The target is human abasic site processing protein HMCES: CGRTSCHLPRDVLTRACAYQDRRGQQRLPEWRDPDKYCPSYNKSPQSNSPVLLSRLHFEKDADSSERIIAPMRWGLVPSWFKESDPSKLQFNTTNCRSDTVMEKRSFKVPLGKGRRCVVLADGFYEWQRCQGTNQRQPYFIYFPQIKTEKSGSIGAADSPENWEKVWDNWRLLTMAGIFDCWEPPEGGDVLYSYTIITVDSCKGLSDIHHRMPAILDGEEAVSKWLDFGEVSTQEALKLIHPTENITFHAVSSVVNNSRNNTPECLAPV

The starting binder is a nanobody, numbered sequentially along its chain: EVQLVESGGRLVRTGGSLRLSCAASGFDFSTYAMGWFRQAPGKEREVVAAISWHGGITYHADFVKGRFTISRDNAKNTVYLQMNSLKPEDTAVYYCAAHSYQFYDSPKEYNYWGQGTQVTVSS

The predicted pose of the binder on its target:
Amino acid sequence: CGRTSCHLPRDVLTRACAYQDRRGQQRLPEWRDPDKYCPSYNKSPQSNSPVLLSRLHFEKDADSSERIIAPMRWGLVPSWFKESDPSKLQFNTTNCRSDTVMEKRSFKVPLGKGRRCVVLADGFYEWQRCQGTNQRQPYFIYFPQIKTEKSGSIGAADSPENWEKVWDNWRLLTMAGIFDCWEPPEGGDVLYSYTIITVDSCKGLSDIHHRMPAILDGEEAVSKWLDFGEVSTQEALKLIHPTENITFHAVSSVVNNSRNNTPECLAPV
Amino acid sequence: EVQLVESGGRLVRTGGSLRLSCAASGFDFSTYAMGWFRQAPGKEREVVAAISWHGGITYHADFVKGRFTISRDNAKNTVYLQMNSLKPEDTAVYYCAAHSYQFYDSPKEYNYWGQGTQVTVSS
């Protein structure tokens, strides 16, 4: 997983993240660094994307079931990194394999500190390698969506003009991540950065790609992954598995160039 | 204290019409998506229709499309289900449900539920 879409305006994204705390009270996540949120149909490693994490990471004695939403850098920069420029990291931290997470110090250490996050996206892209050709077919992959329609207008939901309204009720993809905090040696703000945990693809995606992000399907999974105050690392890792509750459609090659940030990137072809 | 109170369920003949109402209190109704679900004896609860928090987007299950219409009145904190061309298969307890900002087809996603109102459609 090396490309996502996360394009919703901040207020729409925030409402899509409404949740209940452990006492059953409805809440919206509280933003940190909202000005660093850069919506795009075409997000790549080293860019910022919003993640959810427990309020307990920021406030002593906070309710660990309360959620913060914050933009973080994609590509985990370990706290021990010595260079002044994160792009000089000599190994790829865009993803973290679930089968070796407890063997890799870059991931084991922050995971042991409870630095679990939920990475948000509209969905992700994968390129299917076609036998006998150099061409790759991109697909947009996302949670199944309930079919919406304009109120009082039967059948209008299938028209191109109504695609923008599908986003008002879009179920965001929720991926399991690990984050770390790096203090630049020359000073400045602490850098928050994340990796996306990966697993073997489910049967439904195996023809597109052999790996997929670890998807947290539903609020119970999301709550348990985030709540490092009540859910141990061992219990949290039981949440990491493939899911068949996923859908996809082919998209045009416009998405291949990461500088293209238009709805065409994820439009069905 | 959150309350969802359904009303309007009764016995009707095949081909008849009913309007169900669900009055909401104890939360900010205007920030919740609302759904109507039904459960027949021996069957699982299933989504019938849903409406966005702002009222501009809806869902209707295929088995009720063209016959049932969901609507809401945020000034009255009420969601409605207009049920036309009723069939014996529509016999069920109808439940109103609320979820913050978004609606889904799975009942386990919803935060609050009413007690239900019985609809019976006779031959």
């Amino acid at each position: 997983c090396g490309r996502t879409s996360c394009h919703l305006p901040r207020d729409v994204l925030t409402r899509a993240c409404a949740y209940q705390d452990r006492r059953g009270q409805q809440r919206l996540p509280e933003w940190r660094d909202p000005d660093k949120y850069c919506p795009s149909y075409n997000k790549s490693p080293q860019s910022n994307s919003p993640v959810l994490l427990s309020r307990l990471h920021f406030e002593k004695d906070a309710d660990s079931s309360e959620r913060i939403i914050a933009p973080m850098r994609w590509g985990l920069v370990p706290s021990w990194f010595k260079e002044s420029d994160p792009s000089k990291l000599q190994f790829n931290t865009t993803n973290c394999r679930s089968d070796t997470v407890m063997e890799k110090r870059s991931f084991k250490v922050p995971l042991g500190k409870g630095r679990r996050c939920v990475v948000l996206a509209d969905g992700f892209y994968e390129w299917q390698r076609c036998q006998g050709t150099n061409q790759r077919q991109p697909y947009f992959i996302y949670f199944p969506q309930i079919k919406t329609e304009k109120s009082g207008s039967i059948g209008a939901a299938d028209s191109p003009e109504n695609w923008e309204k599908v986003w008002d009720n879009w179920r965001l993809l929720t991926m399991a991540g690990i984050f770390d905090c790096w203090e630049p040696p020359e000073g400045g703000d602490v850098l928050y950065s994340y990796t996306i945990i990966t697993v073997d693809s489910c049967k439904g995606l195996s023809d597109i790609h052999h790996r997929m992000p670890a998807i947290l399907d539903g609020e119970e999974a999301v709550s348990k992954w985030l709540d490092f105050g009540e859910v141990s690392t061992q219990e949290a890792l039981k949440l990491i598995h493939p899911t068949e509750n996923i859908t996809f459609h082919a998209v045009s090659s416009v998405v291949n160039n990461s500088r293209n940030n238009t709805p065409e990137c994820l439009a069905p072809v | 204290e959150v309350q969802l109170v359904e009303s309007g369920g009764r016995l009707v003949r095949t081909g008849g019409s009913l309007r169900l109402s669900c009055a909401a209190s104890g939360f900010d109704f205007s920030t919740y998506a609302m759904g109507w679900f039904r459960q027949a004896p021996g069957k699982e609860r299933e989504v019938v229709a849903a409406i966005s928090w702002h009222g501009g987007i809806t869902y209707h299950a295929d088995f009720v499309k063209g016959r049932f219409t969901i609507s809401r009145d945020n000034a009255k904190n009420t969601v409605y289900l207009q049920m036309n061309s009723l069939k014996p298969e529509d016999t069920a307890v109808y439940y109103c449900a609320a979820h913050s900002y978004q609606f889904y087809d799975s009942p386990k996603e919803y935060n609050y539920w009413g007690q239900g109102t019985q609809v019976t459609v006779s031959s």

All structures and binding changes here come from a computer model's predictions, not from measurements.

## Positions 99 and 103

This mutant has arginine in place of His99 and tryptophan in place of Phe103, both in the binder's CDR3 loop. His99 has no steady partner, while Phe103 rests against the target's Ile146, Thr148 and Asn169. Does the mutant hold onto the target as well as before?

No, its predicted hold is far weaker, so the starting design remains the template on which swaps are made. Arg99 only grazes the target's Ala18. Trp103 keeps a backbone hydrogen bond to Asn169 but loses Thr148, and the binder's Thr58 loses a hydrogen bond to the target's Glu149. The larger ring may fit poorly here.

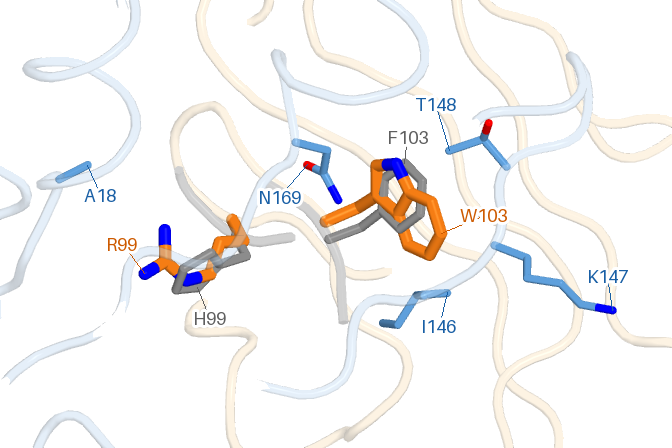
Trp103 and Arg99 with the target's Ala18, Ile146, Thr148 and Asn169, showing old side chains in gray, new ones in orange and target residues in blue. Dashes in these pictures mark polar contacts in a single prediction; only those that persist from model to model count as bonds in the text.

## Positions 59 and 111

The binder's Tyr59 leans on the target's Ile146, and its Asn111 hydrogen-bonds to Gln26. Would lysine in place of Tyr59 and tyrosine in place of Asn111 make a stronger or a weaker candidate?

Much weaker, the model suggests, and the template stays. No reliable bound arrangement emerges. Replacing a ring with a charge beside nonpolar Ile146 may be costly, but either swap could be responsible.

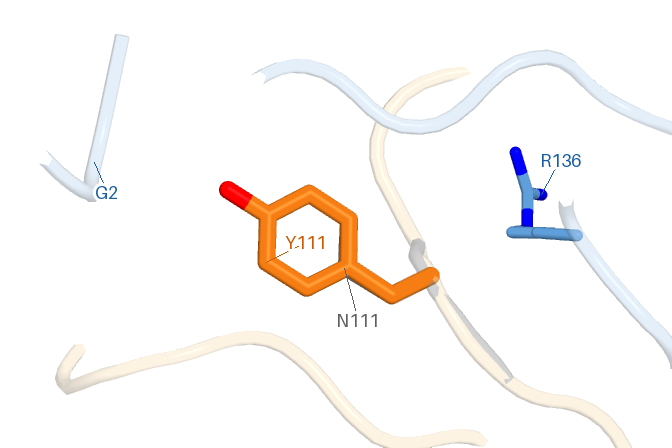
Tyr111 with the target's Gly2 and Arg136, the old binder overlaid on the new pose.

## Positions 30 and 99

Neither Ser30, in the binder's CDR1, nor His99 touches the target steadily. Would threonine in place of Ser30 and arginine in place of His99 be a gain or a loss for binding?

A predicted gain, and this mutant becomes the template. Thr30 finds no partner and Arg99 merely brushes the target's Ala18, but the binder's Ser100 gains a hydrogen bond to the target's Gln26. The benefit may come indirectly, through loop shape. Since arginine is acceptable here, tryptophan looks the likelier cause of the first mutant's loss.

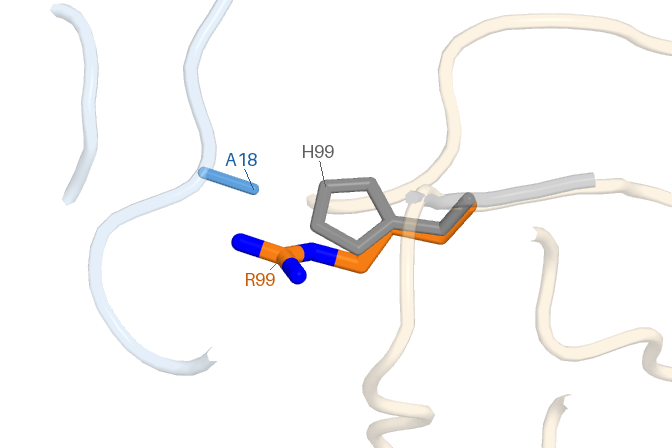
Arginine in place of His99, with the target's Ala18.

## Positions 102, 104, 111 and 112

Take phenylalanine in place of Gln102, aspartate in place of Tyr104, histidine in place of Asn111 and threonine in place of Tyr112. Gln102 touches the target's Ala16 and Asn169 and hydrogen-bonds to its Trp170 backbone. Tyr104 lies against the target's Arg171, Asn111 against its Gln20, and Tyr112 skims its Gln20 and Gly24. Does binding rise?

No, the prediction stays about flat, and the template is kept. Phe102 trades the hydrogen bond for broader packing that takes in the target's Arg15, Asp168 and Trp170. Asp104 leaves Arg171, His111 keeps Gln20, and Thr112 has no steady contact. Gains and losses may cancel.

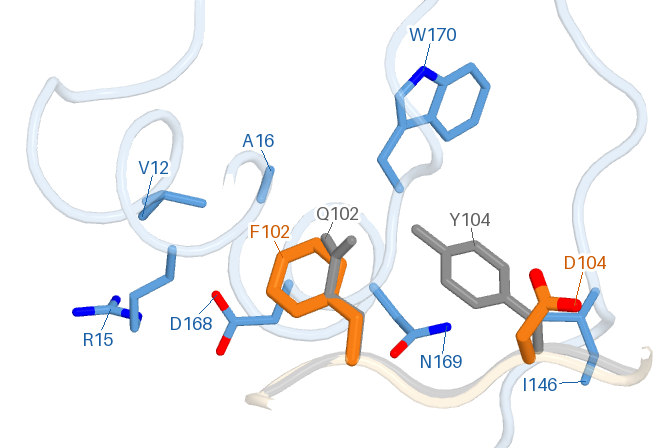
Phe102 and Asp104 with the target's Arg15, Ala16, Ile146, Asn169 and Trp170.

## Positions 53, 56, 101 and 105

Now try aspartate in place of Trp53, serine in place of Gly56, valine in place of Tyr101 and leucine in place of Asp105. Trp53 and Tyr101 both press on the target's Arg15, with Tyr101 also reaching its Leu28. Gly56 shares a backbone hydrogen bond with the target's Ser151, and Asp105 meets its Ile146. Could these swaps weaken the interaction?

Yes, it is predicted to weaken greatly, so none is kept. The model cannot place the binder with confidence. Aromatic rings pack well against arginine, and removing both from Arg15 is a plausible cause.

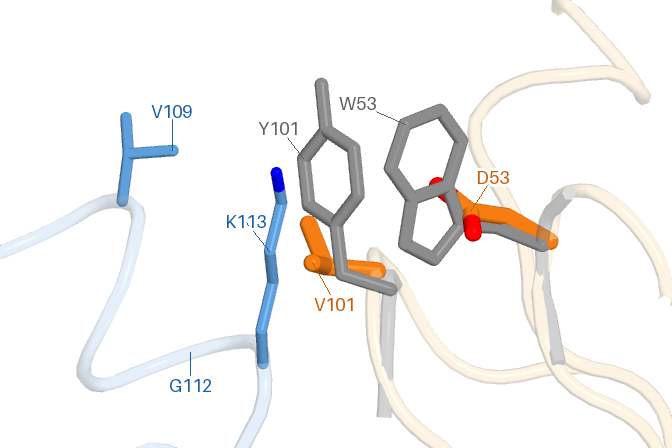
Val101 and Asp53 with the target's Val109, Gly112 and Lys113, the old binder overlaid on the new pose.

## Positions 30, 100, 105 and 109

This mutant carries serine in place of Thr30, proline in place of Ser100, serine in place of Asp105 and aspartate in place of Glu109. Thr30 has no steady partner, Ser100 hydrogen-bonds to the target's Gln26, Asp105 touches its Ile146, and Glu109 grazes its Arg171 and Gly218. Does the binder still hold on as well?

Yes, and slightly better in the model, making this the template. Pro100 nestles against the target's Ala18 and Gln26, while the binder's Tyr32 picks up a hydrogen bond to Gln26. The binder's Tyr101 shifts from Leu28 to Ala18, and the other swapped positions change their contacts little. Proline may steady the loop, though its effect is not isolated. The return to Ser30 suggests that threonine is dispensable.

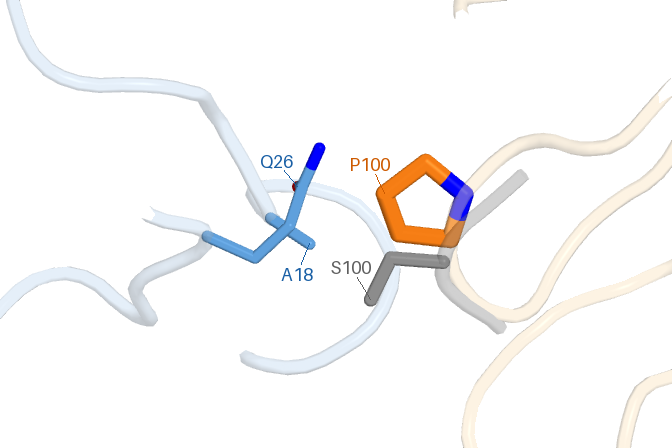
Proline in place of Ser100, with the target's Ala18 and Gln26.

## Positions 52, 102 and 105

Consider alanine in place of Ser52, methionine in place of Gln102 and aspartate in place of Ser105. Ser52 makes no steady contact, Gln102 now hydrogen-bonds to the target's backbone at Asp168 and Trp170, and Ser105 touches its Ile146. Is this a stronger or a weaker candidate?

Neither; it is modelled as roughly equivalent, and the template stands. Ala52 remains unengaged and Asp105 keeps Ile146. Met102 lies against the target's Ala16, Asn169 and Trp170, so packing again seems to make up for lost hydrogen bonds.

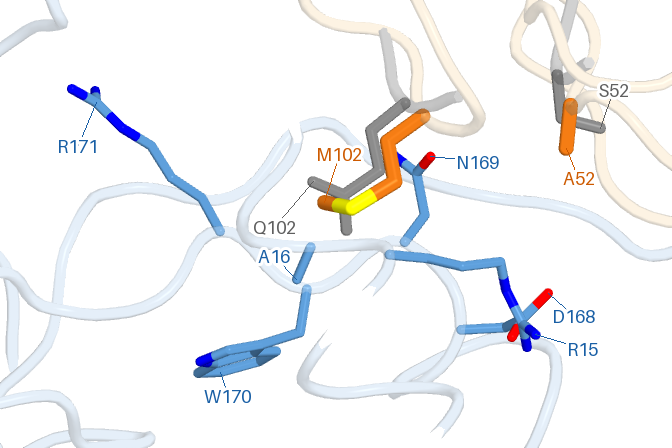
Met102 and Ala52 with the target's Ala16, Asp168, Asn169 and Trp170.

## Positions 32, 59 and 101

The binder's Tyr32 hydrogen-bonds to the target's Gln26, Tyr59 covers the target's Ile146 and Lys147, and Tyr101 its Arg15 and Ala18. Would serine in place of Tyr32, isoleucine in place of Tyr59 and aspartate in place of Tyr101 be a gain or a loss?

A large predicted loss, leaving the template unchanged. The complex is too uncertain for its contacts to be read. Smaller side chains probably cannot cover the surfaces these rings do, though no single tyrosine can be blamed.

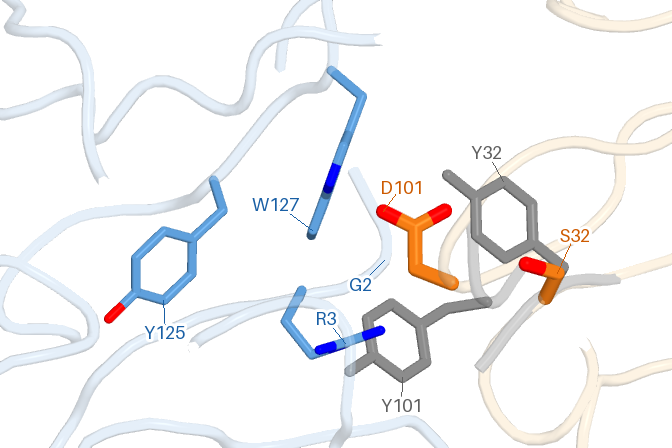
Asp101 and Ser32 with the target's Gly2, Arg3, Tyr125 and Trp127, the old binder overlaid on the new pose.

## Positions 52, 99 and 105

Here the binder has alanine in place of Ser52, valine in place of Arg99 and aspartate in place of Ser105. Of the old residues, only Ser105 steadily touches the target, at Ile146. Does binding rise?

No, it is predicted to fall, and the template stays. Asp105 keeps Ile146 and neither Ala52 nor Val99 engages, but the binder's Tyr32 and His54 lose hydrogen bonds to the target's Gln26 and Asp168, respectively. The previous mutant tolerates the other two swaps, which points to valine. Direct contacts do not explain this; Arg99 may support the loop's shape.

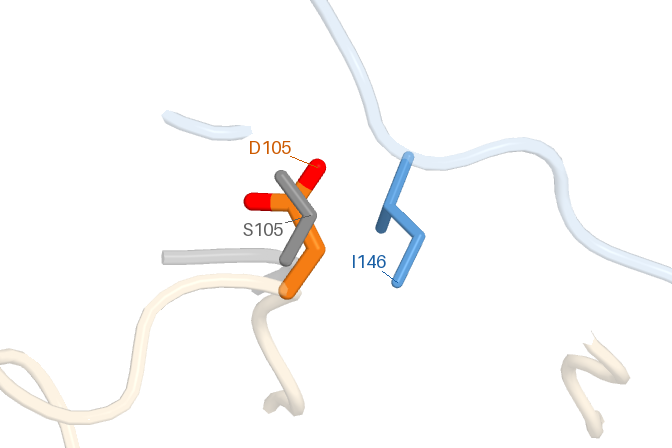
Aspartate in place of Ser105, with the target's Ile146.

## Positions 57, 58, 100 and 103

Take glutamine in place of Ile57, glutamate in place of Thr58, serine in place of Pro100 and glycine in place of Phe103. In CDR2, Ile57 sits against the target's Thr148 and Lys165, and Thr58 hydrogen-bonds to its Glu149. Pro100 meets the target's Ala18 and Gln26, and Phe103 its Ile146, Thr148 and Asn169. Could this weaken the interaction?

Yes, severely, by prediction, and the swaps are dropped. No dependable placement is found. Likely reasons include lost nonpolar packing around Thr148 and a new negative charge beside Glu149.

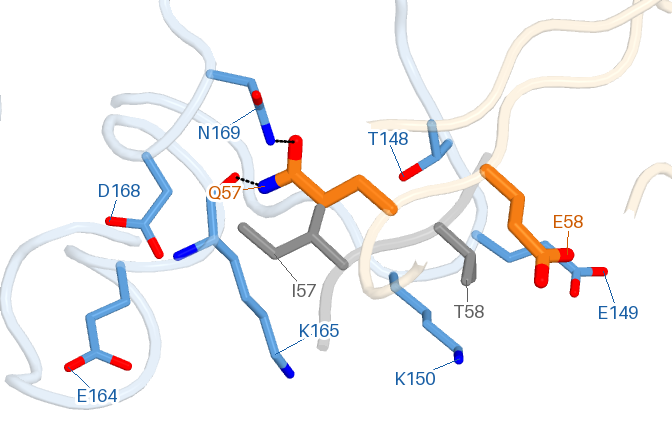
Gln57 and Glu58 with the target's Thr148, Glu149, Lys165 and Asn169.

## Positions 52, 105 and 111

This mutant has alanine in place of Ser52, aspartate in place of Ser105 and serine in place of Asn111. Ser52 is unengaged, Ser105 touches the target's Ile146, and Asn111 packs and hydrogen-bonds with its Gln20. Does the mutant hold on as well as before?

Yes, about as well in the model, and the template is retained. Contacts at 52 and 105 are unchanged, while Ser111 only brushes the target's Gln20 and Gln26. Asparagine's hydrogen bond therefore seems expendable.

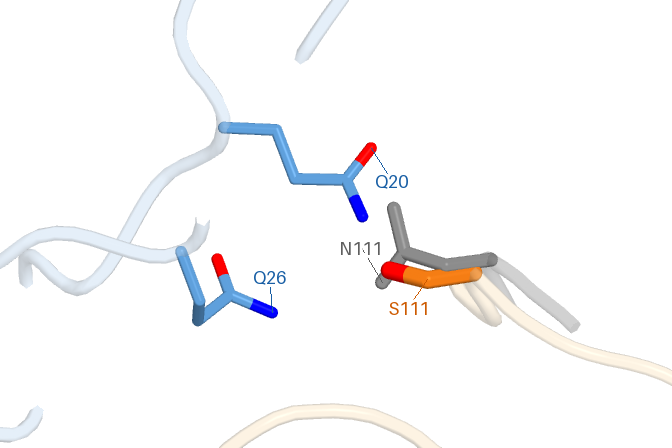
Serine in place of Asn111, with the target's Gln20 and Gln26.

## Positions 103, 105, 106 and 108

Consider isoleucine in place of Phe103, glutamate in place of Ser105, arginine in place of Ser106 and threonine in place of Lys108. Phe103 covers the target's Ile146, Thr148 and Asn169, and Ser105 also meets Ile146. Ser106 has no steady partner, while Lys108 forms a salt bridge with the target's Asp217. Would this be a stronger or a weaker candidate?

Stronger, the model suggests, and it becomes the template. Ile103 keeps Ile146, Thr148 and the backbone hydrogen bond to Asn169, and Glu105 stays on Ile146. Thr108 lets go of Asp217 and Arg106 takes over the salt bridge, despite the like charge of the target's Arg171 nearby. The binder's Ile57 now reaches Asn169, and its Tyr112 bonds to the target's Gly24 backbone. A more compact residue at 103 or a better placed bridge could explain the gain.

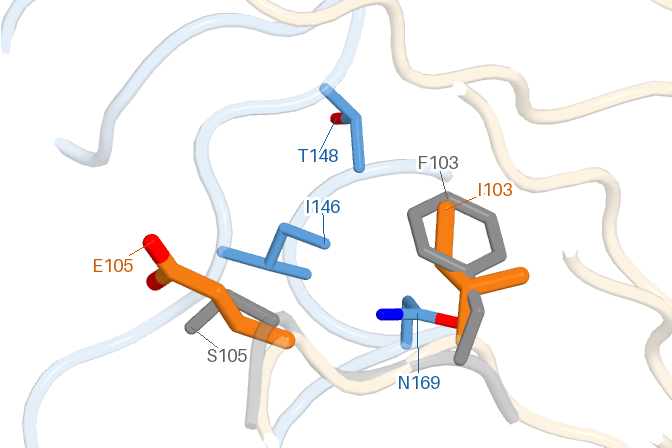
Ile103 and Glu105 with the target's Ile146, Thr148 and Asn169.

## Positions 100 and 103

The binder's Pro100 rests on the target's Ala18 and Gln26, and its Ile103 on Ile146 and Thr148. Would valine in place of Pro100 and asparagine in place of Ile103 be a gain or a loss?

A heavy predicted loss, so the template stands. The model settles on no trustworthy complex. Asparagine is close to isoleucine in size but polar, which may suit Ile146 poorly, and losing proline could also contribute.

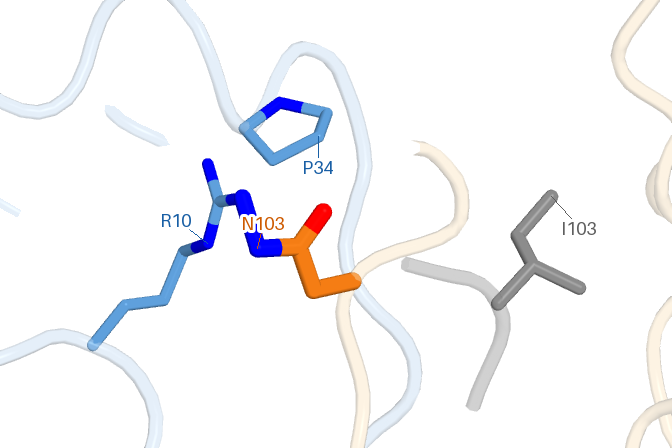
Asn103 with the target's Arg10 and Pro34, the old binder overlaid on the new pose.

## Positions 56 and 106

The binder's Gly56 now just grazes the target's Lys165, while its Arg106 pairs with Asp217. Could threonine in place of Gly56 and asparagine in place of Arg106 weaken the interaction?

Yes, it is expected to weaken, and the template is kept. Thr56 skims the target's Glu164, and Asn106 has no steady contact. The binder also loses His54's hydrogen bond to the target's Asp168, Tyr112's to Gly24, and Ile103's packing against Thr148. The missing salt bridge is a likely cause, though replacing glycine may also strain CDR2.

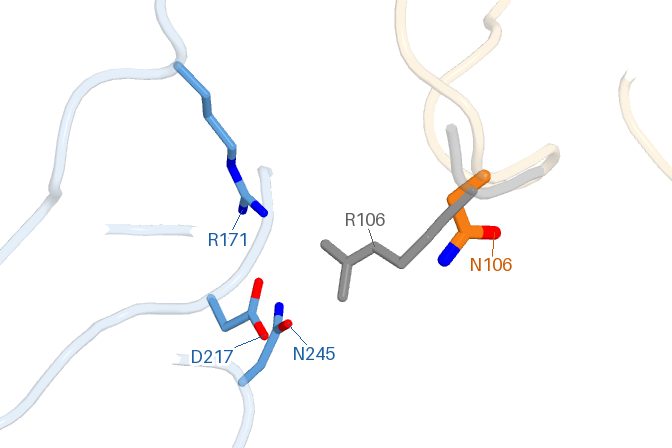
Asparagine in place of Arg106, with the target's Arg171, Asp217 and Asn245.

## What the predictions favor

The best design is the template that introduces Ile103 and Arg106: EVQLVESGGRLVRTGGSLRLSCAASGFDFSTYAMGWFRQAPGKEREVVAAISWHGGITYHADFVKGRFTISRDNAKNTVYLQMNSLKPEDTAVYYCAARPYQIYERPTDYNYWGQGTQVTVSS

It differs from the start at Arg99, Pro100, Ile103, Glu105, Arg106, Thr108 and Asp109, and is predicted to bind far better, with a confidently modelled interface.

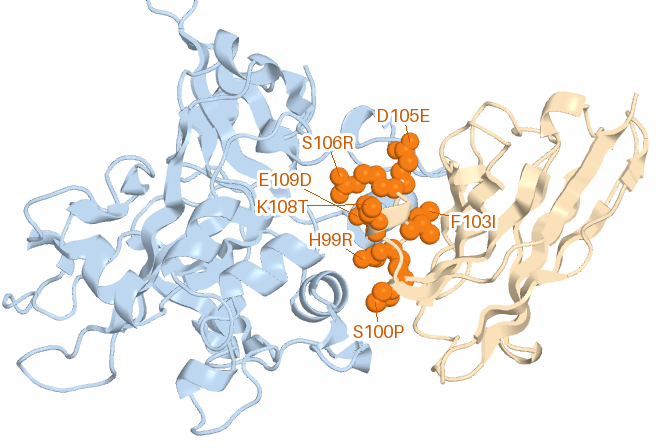
The final complex, with the target pale blue, the binder pale orange and side chains that differ from the start as orange spheres.

Because the swaps come in groups, each position's preference is an inference. The predictions favor a medium-sized nonpolar residue, isoleucine or phenylalanine, at binder position 103 against the target's Ile146 and Thr148, with the binder's Ile57 and Tyr59 alongside. They favor keeping aromatic Trp53 and Tyr101 on the target's Arg15, Tyr32 and Pro100 at its Gln26, and hydrogen bonds from Thr58 and His60 to its Glu149. Arginine appears useful at 106, facing the target's Asp217, and at 99, where its role seems indirect. Binder positions 52, 102, 105 and 111 are more forgiving.

The predictions disfavor tryptophan, glycine or asparagine at 103, valine at 99, stripping several aromatic rings from the interface, and leaving the target's Asp217 without a positive partner.